User: The only histidine in this target, a beta-lactamase hydrolase domain-containing protein from Rhodobacterales, sits in a loop facing a minibinder.

Target sequence: MDIKTITDTYAVSAQIEPNDVQALVDAGFTTVICNRPDSEVPPALQAAEIKAAVEAAGLKFVINPVVHGQLTQDILDIQAREIETATGKCFAYCASGNRS

Starting binder: SSEELEREFLRKLNKLAKKRPASATKLGMIFTMMQEGLEEQRQAGGAHEEYYEAFYRNAIALAEALAERETNPEVKRLIEFLIELMKRKIRSQ

Co-folded model of the target and the binder:
């Protein structure tokens, strides 16, 4: 898992797997944002599967998908609000890091 | 150079994040999306020109809309820096 730090409270990466969640806990992340539409991923990595692992570890999971270069004001607002209200750091993931 | 400008933008973005995390997040998302679209197109040998042109235009238009609504001069200047940086990167592609 290759994390790109954007700010002191916000980092991004490509697709994660359920086993990656413990590293996010250890690094102080409290919210995981999925910017990836399910249509881009195999079933084992779809939002519901990652959500289950994230929430089992006690972290918040947010779905805010960015479809093929369609970044909107609503998507920006949701992302910003989650970062503003998180108790710790926010982590967002997308496909190859294209939309986070 | 383009790399020097990018490092300066990211330095200013991190400083802004301490005072205005919502604004910094929005700019960070636009920057990251643009940078990764450019890399994808480069890896594809410059293919899919129409798709990537729309992609870049969307990112720039969103930043321009943020700048028009922004009332804080420091934030507005950083949005304008991002817009110029993105335009330079697209031109040098």
């Amino acid at each position: 898992m290759d994390i790109k730090t954007i700010t002191d409270t916000y980092a991004v990466s490509a697709q994660i797997e359920p086993n990656d969640v413990q590293a996010l806990v250890d690094a102080g992340f409290t919210t995981v944002i999925c910017n990836r539409p399910d249509s881009e991923v195999p079933p084992a990595l779809q939002a519901a599967e990652i959500k289950a692992a994230v929430e089992a570890a006690g972290l918040k999971f947010v779905i805010n998908p960015v479809v093929h270069g369609q970044l909107t004001q609503d998507i920006l607002d949701i992302q910003a609000r989650e970062i503003e209200t998180a108790t710790g750091k926010c982590f967002a993931y997308c496909a190859s890091g294209n939309r986070s | 150079s383009s790399e020097e400008l990018e490092r300066e933008f990211l330095r200013k973005l991190n400083k802004l994040a301490k005072k205005r995390p919502a604004s910094a997040t929005k700019l960070g998302m636009i920057f990251t999306m643009m940078q990764e679209g450019l890399e994808e197109q480069r890896q594809a040998g410059g293919a899919h020109e129409e798709y990537y042109e729309a992609f870049y235009r969307n990112a720039i238009a969103l930043a321009e809309a943020l700048a028009e609504r922004e009332t804080n001069p420091e934030v507005k200047r950083l949005i304008e820096f991002l817009i110029e940086l993105m335009k330079r990167k697209i031109r040098s592609q």

How do they meet?

Reply: The binder's first helix lies by the target's N-terminal strand. Its second and third cover the loop containing His68 and Leu71 and the helix containing Leu76. Every structure and binding outcome here is computed rather than measured.

User: Binder Met29 rests on target Leu76 and Gln79. Is the methionine 29 to serine candidate predicted to bind worse?

Reply: Yes, far worse. Ser29 keeps Gln79 but loses Leu76, as does binder Lys26. Serine is probably too small and polar to cover this hydrophobic patch.

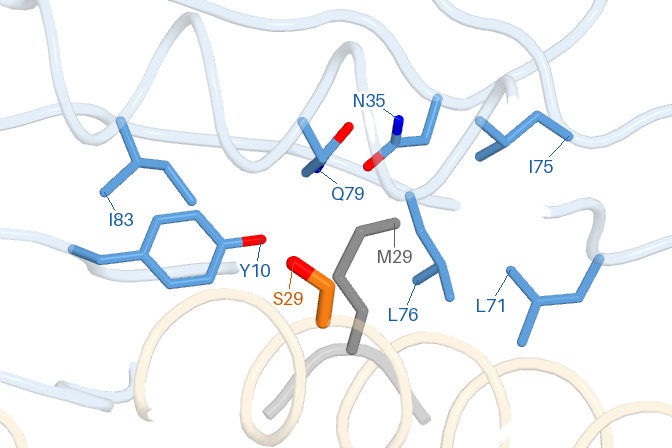
Methionine 29 to serine near target Leu71, Leu76 and Gln79, with the old side chain gray, the new orange and target residues blue. Throughout, dashed lines are the polar contacts of just the one model drawn; some don't hold up in repeat predictions, and the text doesn't count them.

User: Binder Lys26 touches target Leu76 and Ala80 and forms a salt bridge with Asp77, while binder Glu36 touches target Asn98. Classify the predicted effect on binding of lysine 26 to phenylalanine with glutamate 36 to serine.

Reply: Greatly decreased. Phe26 keeps the packing without the salt bridge, Ser36 hydrogen-bonds to the target's Ser96 backbone, and the binder shifts. The lost charge pair may matter, but neither mutation can be blamed alone.

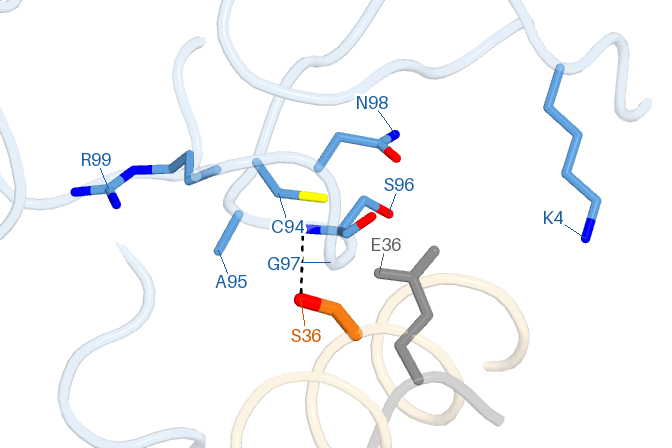
Glutamate 36 to serine near target Cys94, Ser96 and Asn98.

User: Does methionine 29 to glutamine, again at the contact with target Leu76 and Gln79, undermine the running best?

Reply: Yes, predicted binding falls sharply, although Gln29 reaches both residues. Taken with serine, this suggests that the patch needs a nonpolar side chain, and length alone is insufficient.

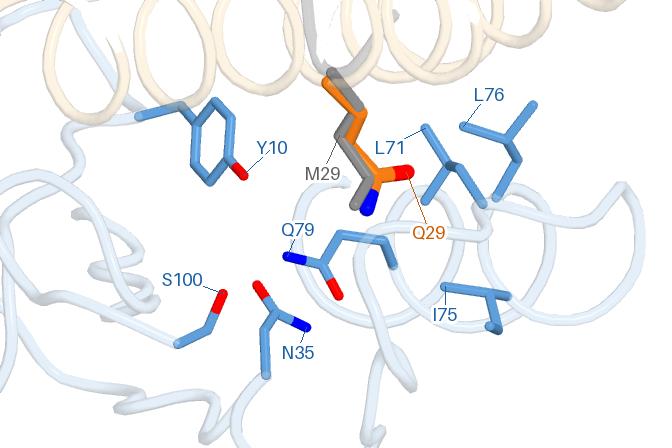
Methionine 29 to glutamine near target Leu71, Leu76 and Gln79.

User: Binder Asn14 hydrogen-bonds to the backbone of target Asp8. Is asparagine 14 to glutamine expected to bind worse?

Reply: No, better, and it becomes the running best. Gln14 bonds to the target's Ile6 backbone instead. The extra carbon may let the amide meet the strand at a better angle.

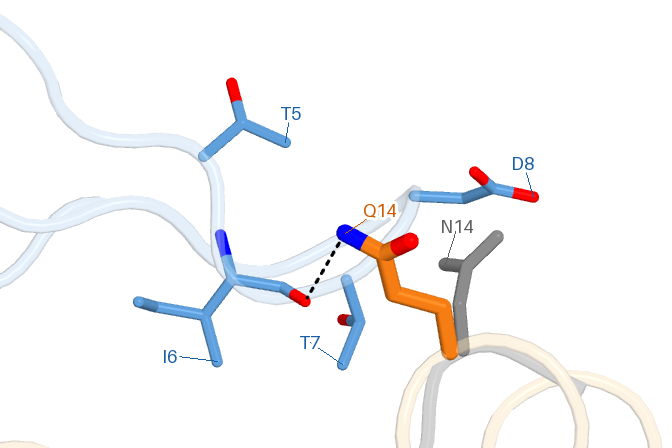
Asparagine 14 to glutamine near target Ile6, Thr7 and Asp8.

User: Binder Gln35 only grazes target Lys4. How would you classify glutamine 35 to lysine?

Reply: Predicted binding decreases. Lys35 finds no lasting partner, and binder Gln14 loses its bond to target Ile6. Repulsion from Lys4 is a possible cause.

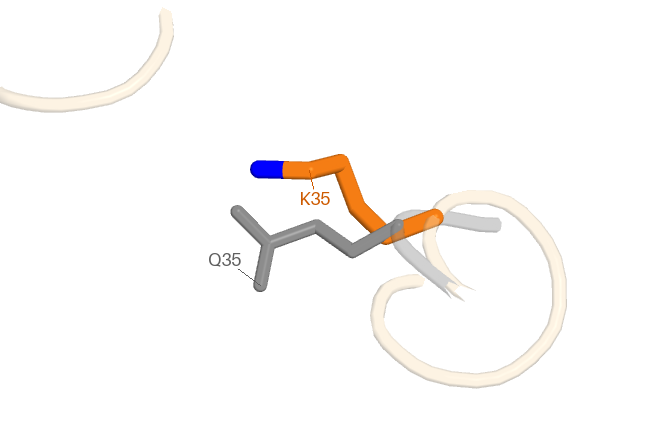
Glutamine 35 to lysine, with the old binder overlaid on the new pose and no target residue close enough to draw.

User: Binder Glu53 has no steady contact with the target. Does glutamate 53 to glutamine undermine the running best?

Reply: No, it keeps pace in the predictions and is not retained. Gln53 also stays off the target, so this charge seems unimportant. Binder Gln14 switches from target Ile6 to Asp8 without evident cost.

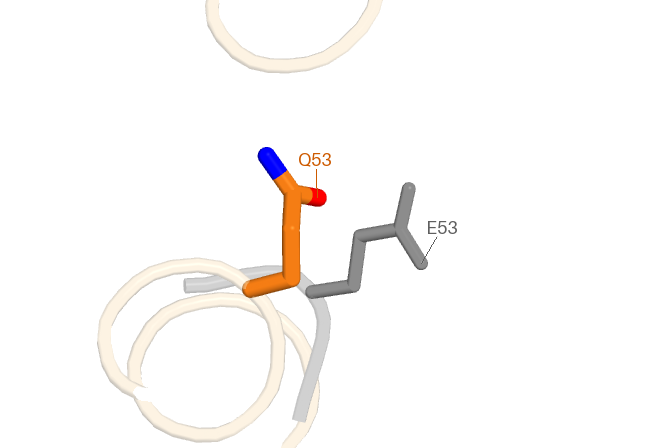
Glutamate 53 to glutamine, with no target residue close enough to draw.

User: Binder Leu13 brushes target Ile6, and binder Ala22 touches target Glu84. Is leucine 13 to valine with alanine 22 to proline predicted to bind worse?

Reply: Yes, worse. Val13 brushes target Thr7, and Pro22 still touches Glu84, so the contacts explain little. Both residues are less favorable in helices, but their effects cannot be separated.

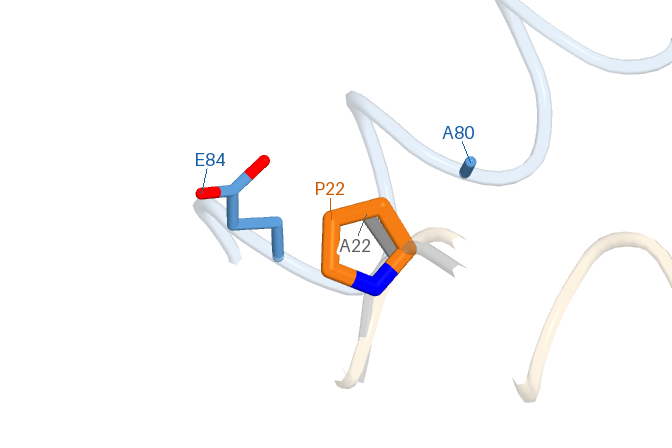
Alanine 22 to proline near target Ala80 and Glu84.

User: Binder Gly37 makes no lasting target contact. Classify the expected effect of glycine 37 to methionine on binding.

Reply: Increased, making this the running best. Met37 only skims target His68 and Gly69, but binder Met33 gains contact with target Val66, and binder Tyr51 with His68. Methionine may steady the helix and settle its neighbors against the loop.

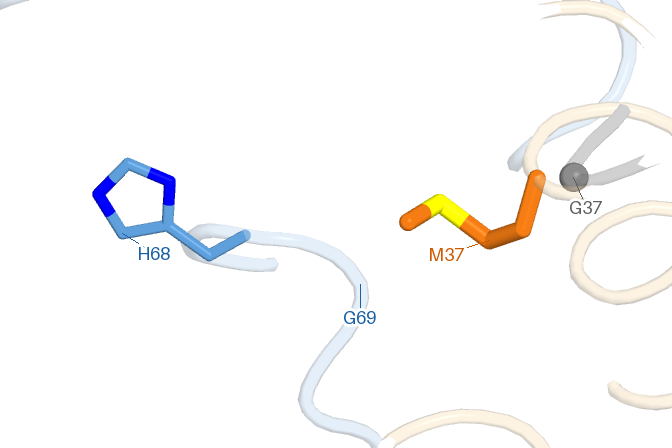
Glycine 37 to methionine near target His68 and Gly69.

User: Binder Phe55 lies against target Gly69. Does phenylalanine 55 to tryptophan undermine the running best?

Reply: No, the prediction is about level, so phenylalanine stays. Trp55 keeps the contact and adds a hydrogen bond to the Gly69 backbone, while binder Tyr51 loses target His68. Gains and losses may cancel.

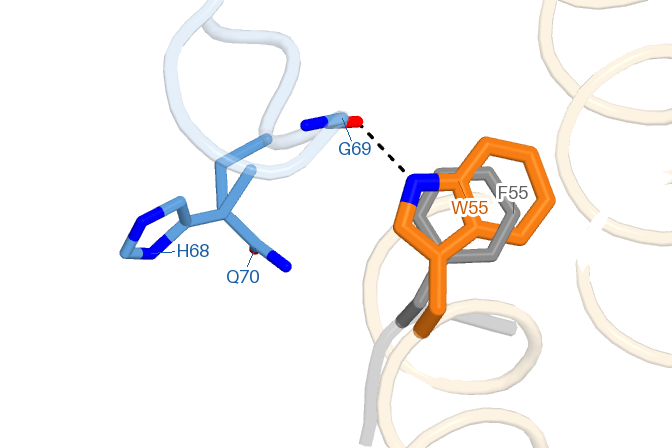
Phenylalanine 55 to tryptophan near target His68, Gly69 and Gln70.

User: Binder Ala17 sits against target Thr7. Is alanine 17 to leucine expected to bind worse?

Reply: Yes, worse. Leu17 contacts target Ile6 instead. Binder Lys18 loses its salt bridge with target Asp8, and binder Thr25 loses target Gln79 and Ala80. The added bulk probably disturbs a close fit.

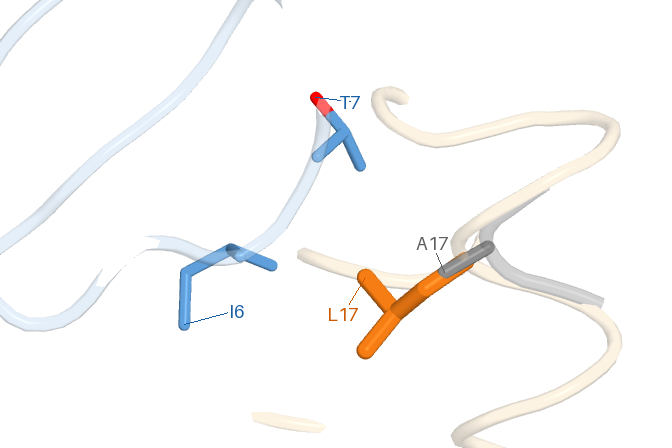
Alanine 17 to leucine near target Ile6 and Thr7, with the old binder overlaid on the new pose.

User: Binder Leu62 nestles against target Leu71, Thr72 and Leu76. How would you classify leucine 62 to phenylalanine?

Reply: Predicted binding is greatly decreased. Phe62 keeps Thr72 and Leu76 but loses Leu71, and binder Asn58 loses its hydrogen bond to that residue's backbone. The rigid ring seems to fit poorly beside the loop.

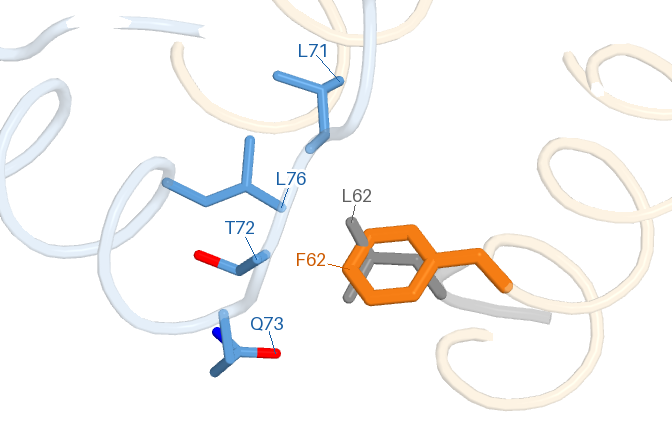
Leucine 62 to phenylalanine near target Leu71, Thr72, Gln73 and Leu76.

User: Binder Lys26 meets target Leu76, Asp77 and Ala80, and binder Met33 covers target Val66, Gly69 and Leu71. Does lysine 26 to isoleucine with methionine 33 to serine undermine the running best?

Reply: Yes, severely, according to the predictions. Ile26 cannot form the Asp77 salt bridge. Ser33 keeps only Leu71 of those three, though its backbone bonds to that of target Asn98. The lost charge, the lost packing or both could be responsible.

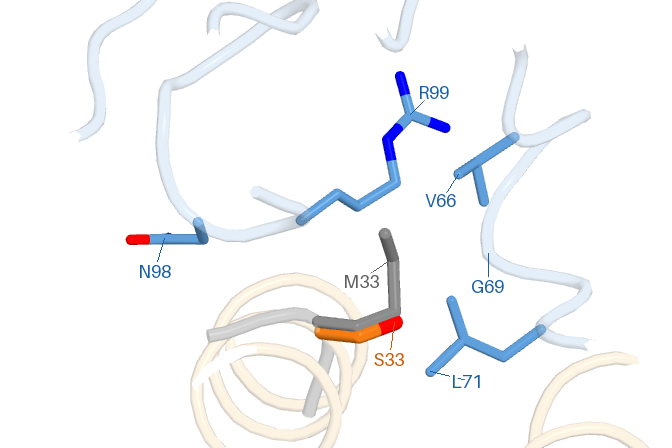
Methionine 33 to serine near target Val66, Gly69, Leu71 and Asn98.

User: Back at binder Phe55, which touches target Gly69, is phenylalanine 55 to tyrosine predicted to bind worse?

Reply: Yes, worse. Tyr55 touches both Gly69 and Gln70, while binder Thr25 loses target Tyr10. Since tryptophan is tolerated, size alone is an unlikely cause. The hydroxyl may lack a good partner.

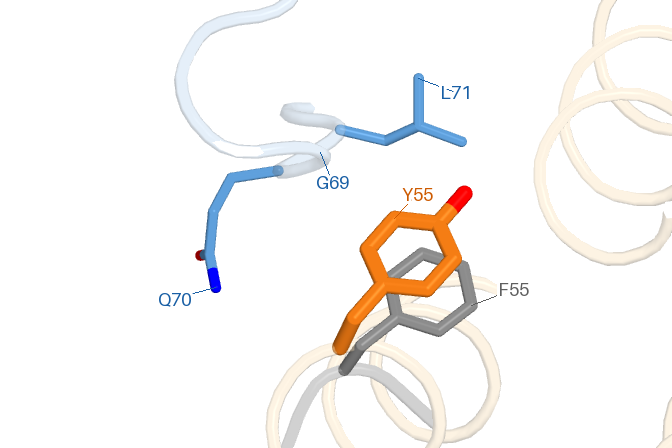
Phenylalanine 55 to tyrosine near target Gly69, Gln70 and Leu71.

User: Binder Thr25 touches target Tyr10, Gln79, Ala80 and Ile83, and binder Leu62 touches target Leu71, Thr72 and Leu76. Classify the predicted effect on binding of threonine 25 to isoleucine with leucine 62 to glutamine.

Reply: Increased, and both mutations join the running best. Ile25 brings a nonpolar side chain to the same, largely hydrophobic neighbors. Gln62 gives up Leu76 but hydrogen-bonds to the backbones of Leu71 and target Gln73, and to the Gln73 side chain. Each looks well suited, but credit belongs to the pair.

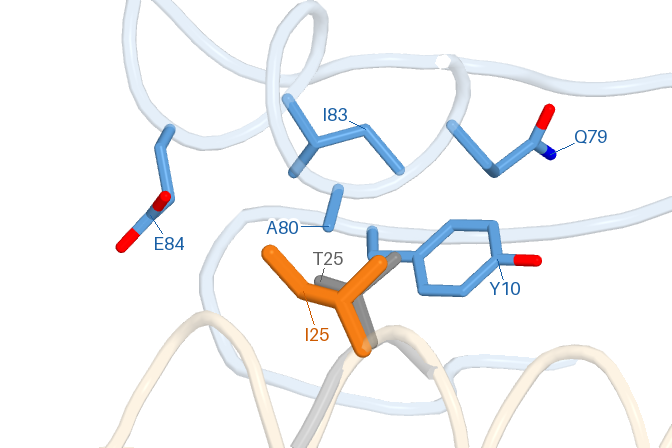
Threonine 25 to isoleucine near target Tyr10, Gln79, Ala80 and Ile83.

User: Binder Asn58 now hydrogen-bonds to target Gln70 and the Leu71 backbone. Does asparagine 58 to glutamine undermine the running best?

Reply: Yes, it lowers predicted binding. Gln58 keeps the Leu71 bond but merely touches Gln70, and binder Gln62 loses its bonds to target Gln73. The longer side chain probably upsets this shared network.

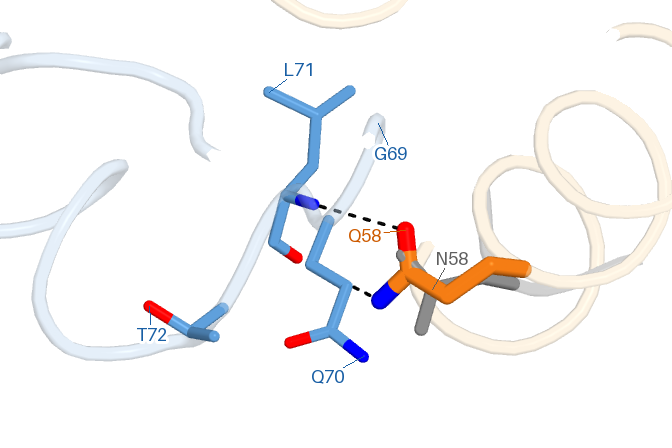
Asparagine 58 to glutamine near target Gln70, Leu71 and Thr72.

User: Binder Gln14 hydrogen-bonds to the backbone of target Ile6. Is glutamine 14 to threonine expected to bind worse?

Reply: Yes, much worse. Thr14 makes no steady target contact. Asparagine and glutamine both reach the strand's backbone region, whereas threonine is probably too short.

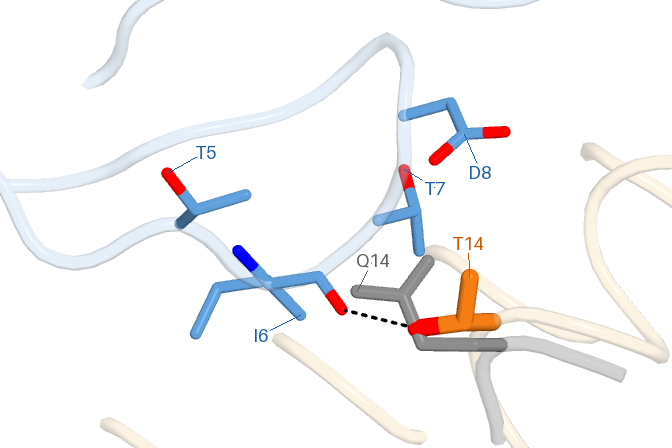
Glutamine 14 to threonine near target Ile6, Thr7 and Asp8.

User: Binder Leu10 lightly touches target Ile6. How would you classify leucine 10 to tyrosine?

Reply: Predicted binding is essentially unchanged, so leucine stays. Tyr10 of the binder rests on target Lys4 and Ile6, but extra contact at this edge apparently adds little.

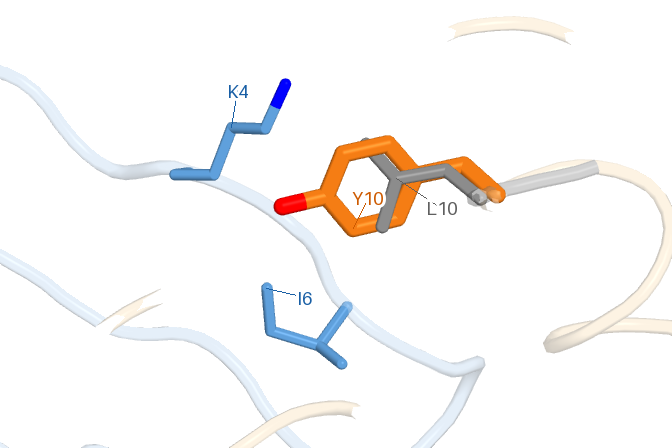
Leucine 10 to tyrosine near target Lys4 and Ile6.

User: Which candidate is best overall?

Reply: The one combining asparagine 14 to glutamine, threonine 25 to isoleucine, glycine 37 to methionine and leucine 62 to glutamine. It is predicted to bind far better than the starting design, with a confidently modelled interface.

Final binder: SSEELEREFLRKLQKLAKKRPASAIKLGMIFTMMQEMLEEQRQAGGAHEEYYEAFYRNAIAQAEALAERETNPEVKRLIEFLIELMKRKIRSQ

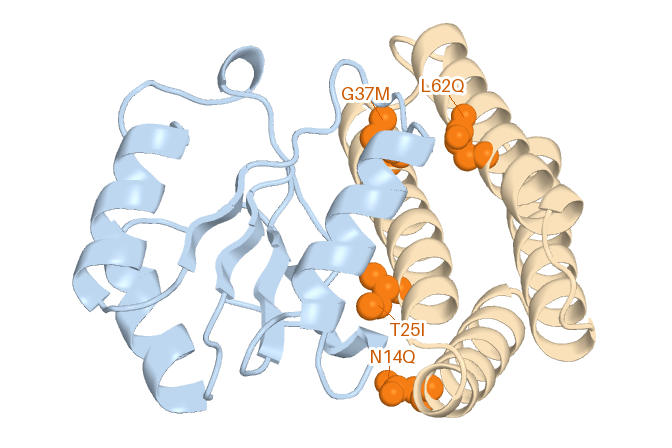
The whole final complex, with the target pale blue, the binder pale orange and side chains that differ from the start as orange spheres.

User: What does this target want from a binder?

Reply: The predictions favor a hydrophobic center with precisely placed polar groups around it. Binder Met29 covers target Leu71, Ile75, Leu76 and Gln79, flanked by binder Ile25, Ile30 and Met33, while binder Lys26 pairs with target Asp77. The evidence for positions 25, 26, 33 and 62 comes wholly or partly from paired mutations.

Along the target's His68 loop, the favored binder residues are methionine at 37, phenylalanine or tryptophan at 55, and the hydrogen-bonding amides Asn58 and Gln62. Beside the target's N-terminal strand, they are a long amide at 14 and a small side chain at 17.

The predictions disfavor serine or glutamine at binder position 29, threonine at 14, leucine at 17, lysine at 35, tyrosine at 55, glutamine at 58 and phenylalanine at 62.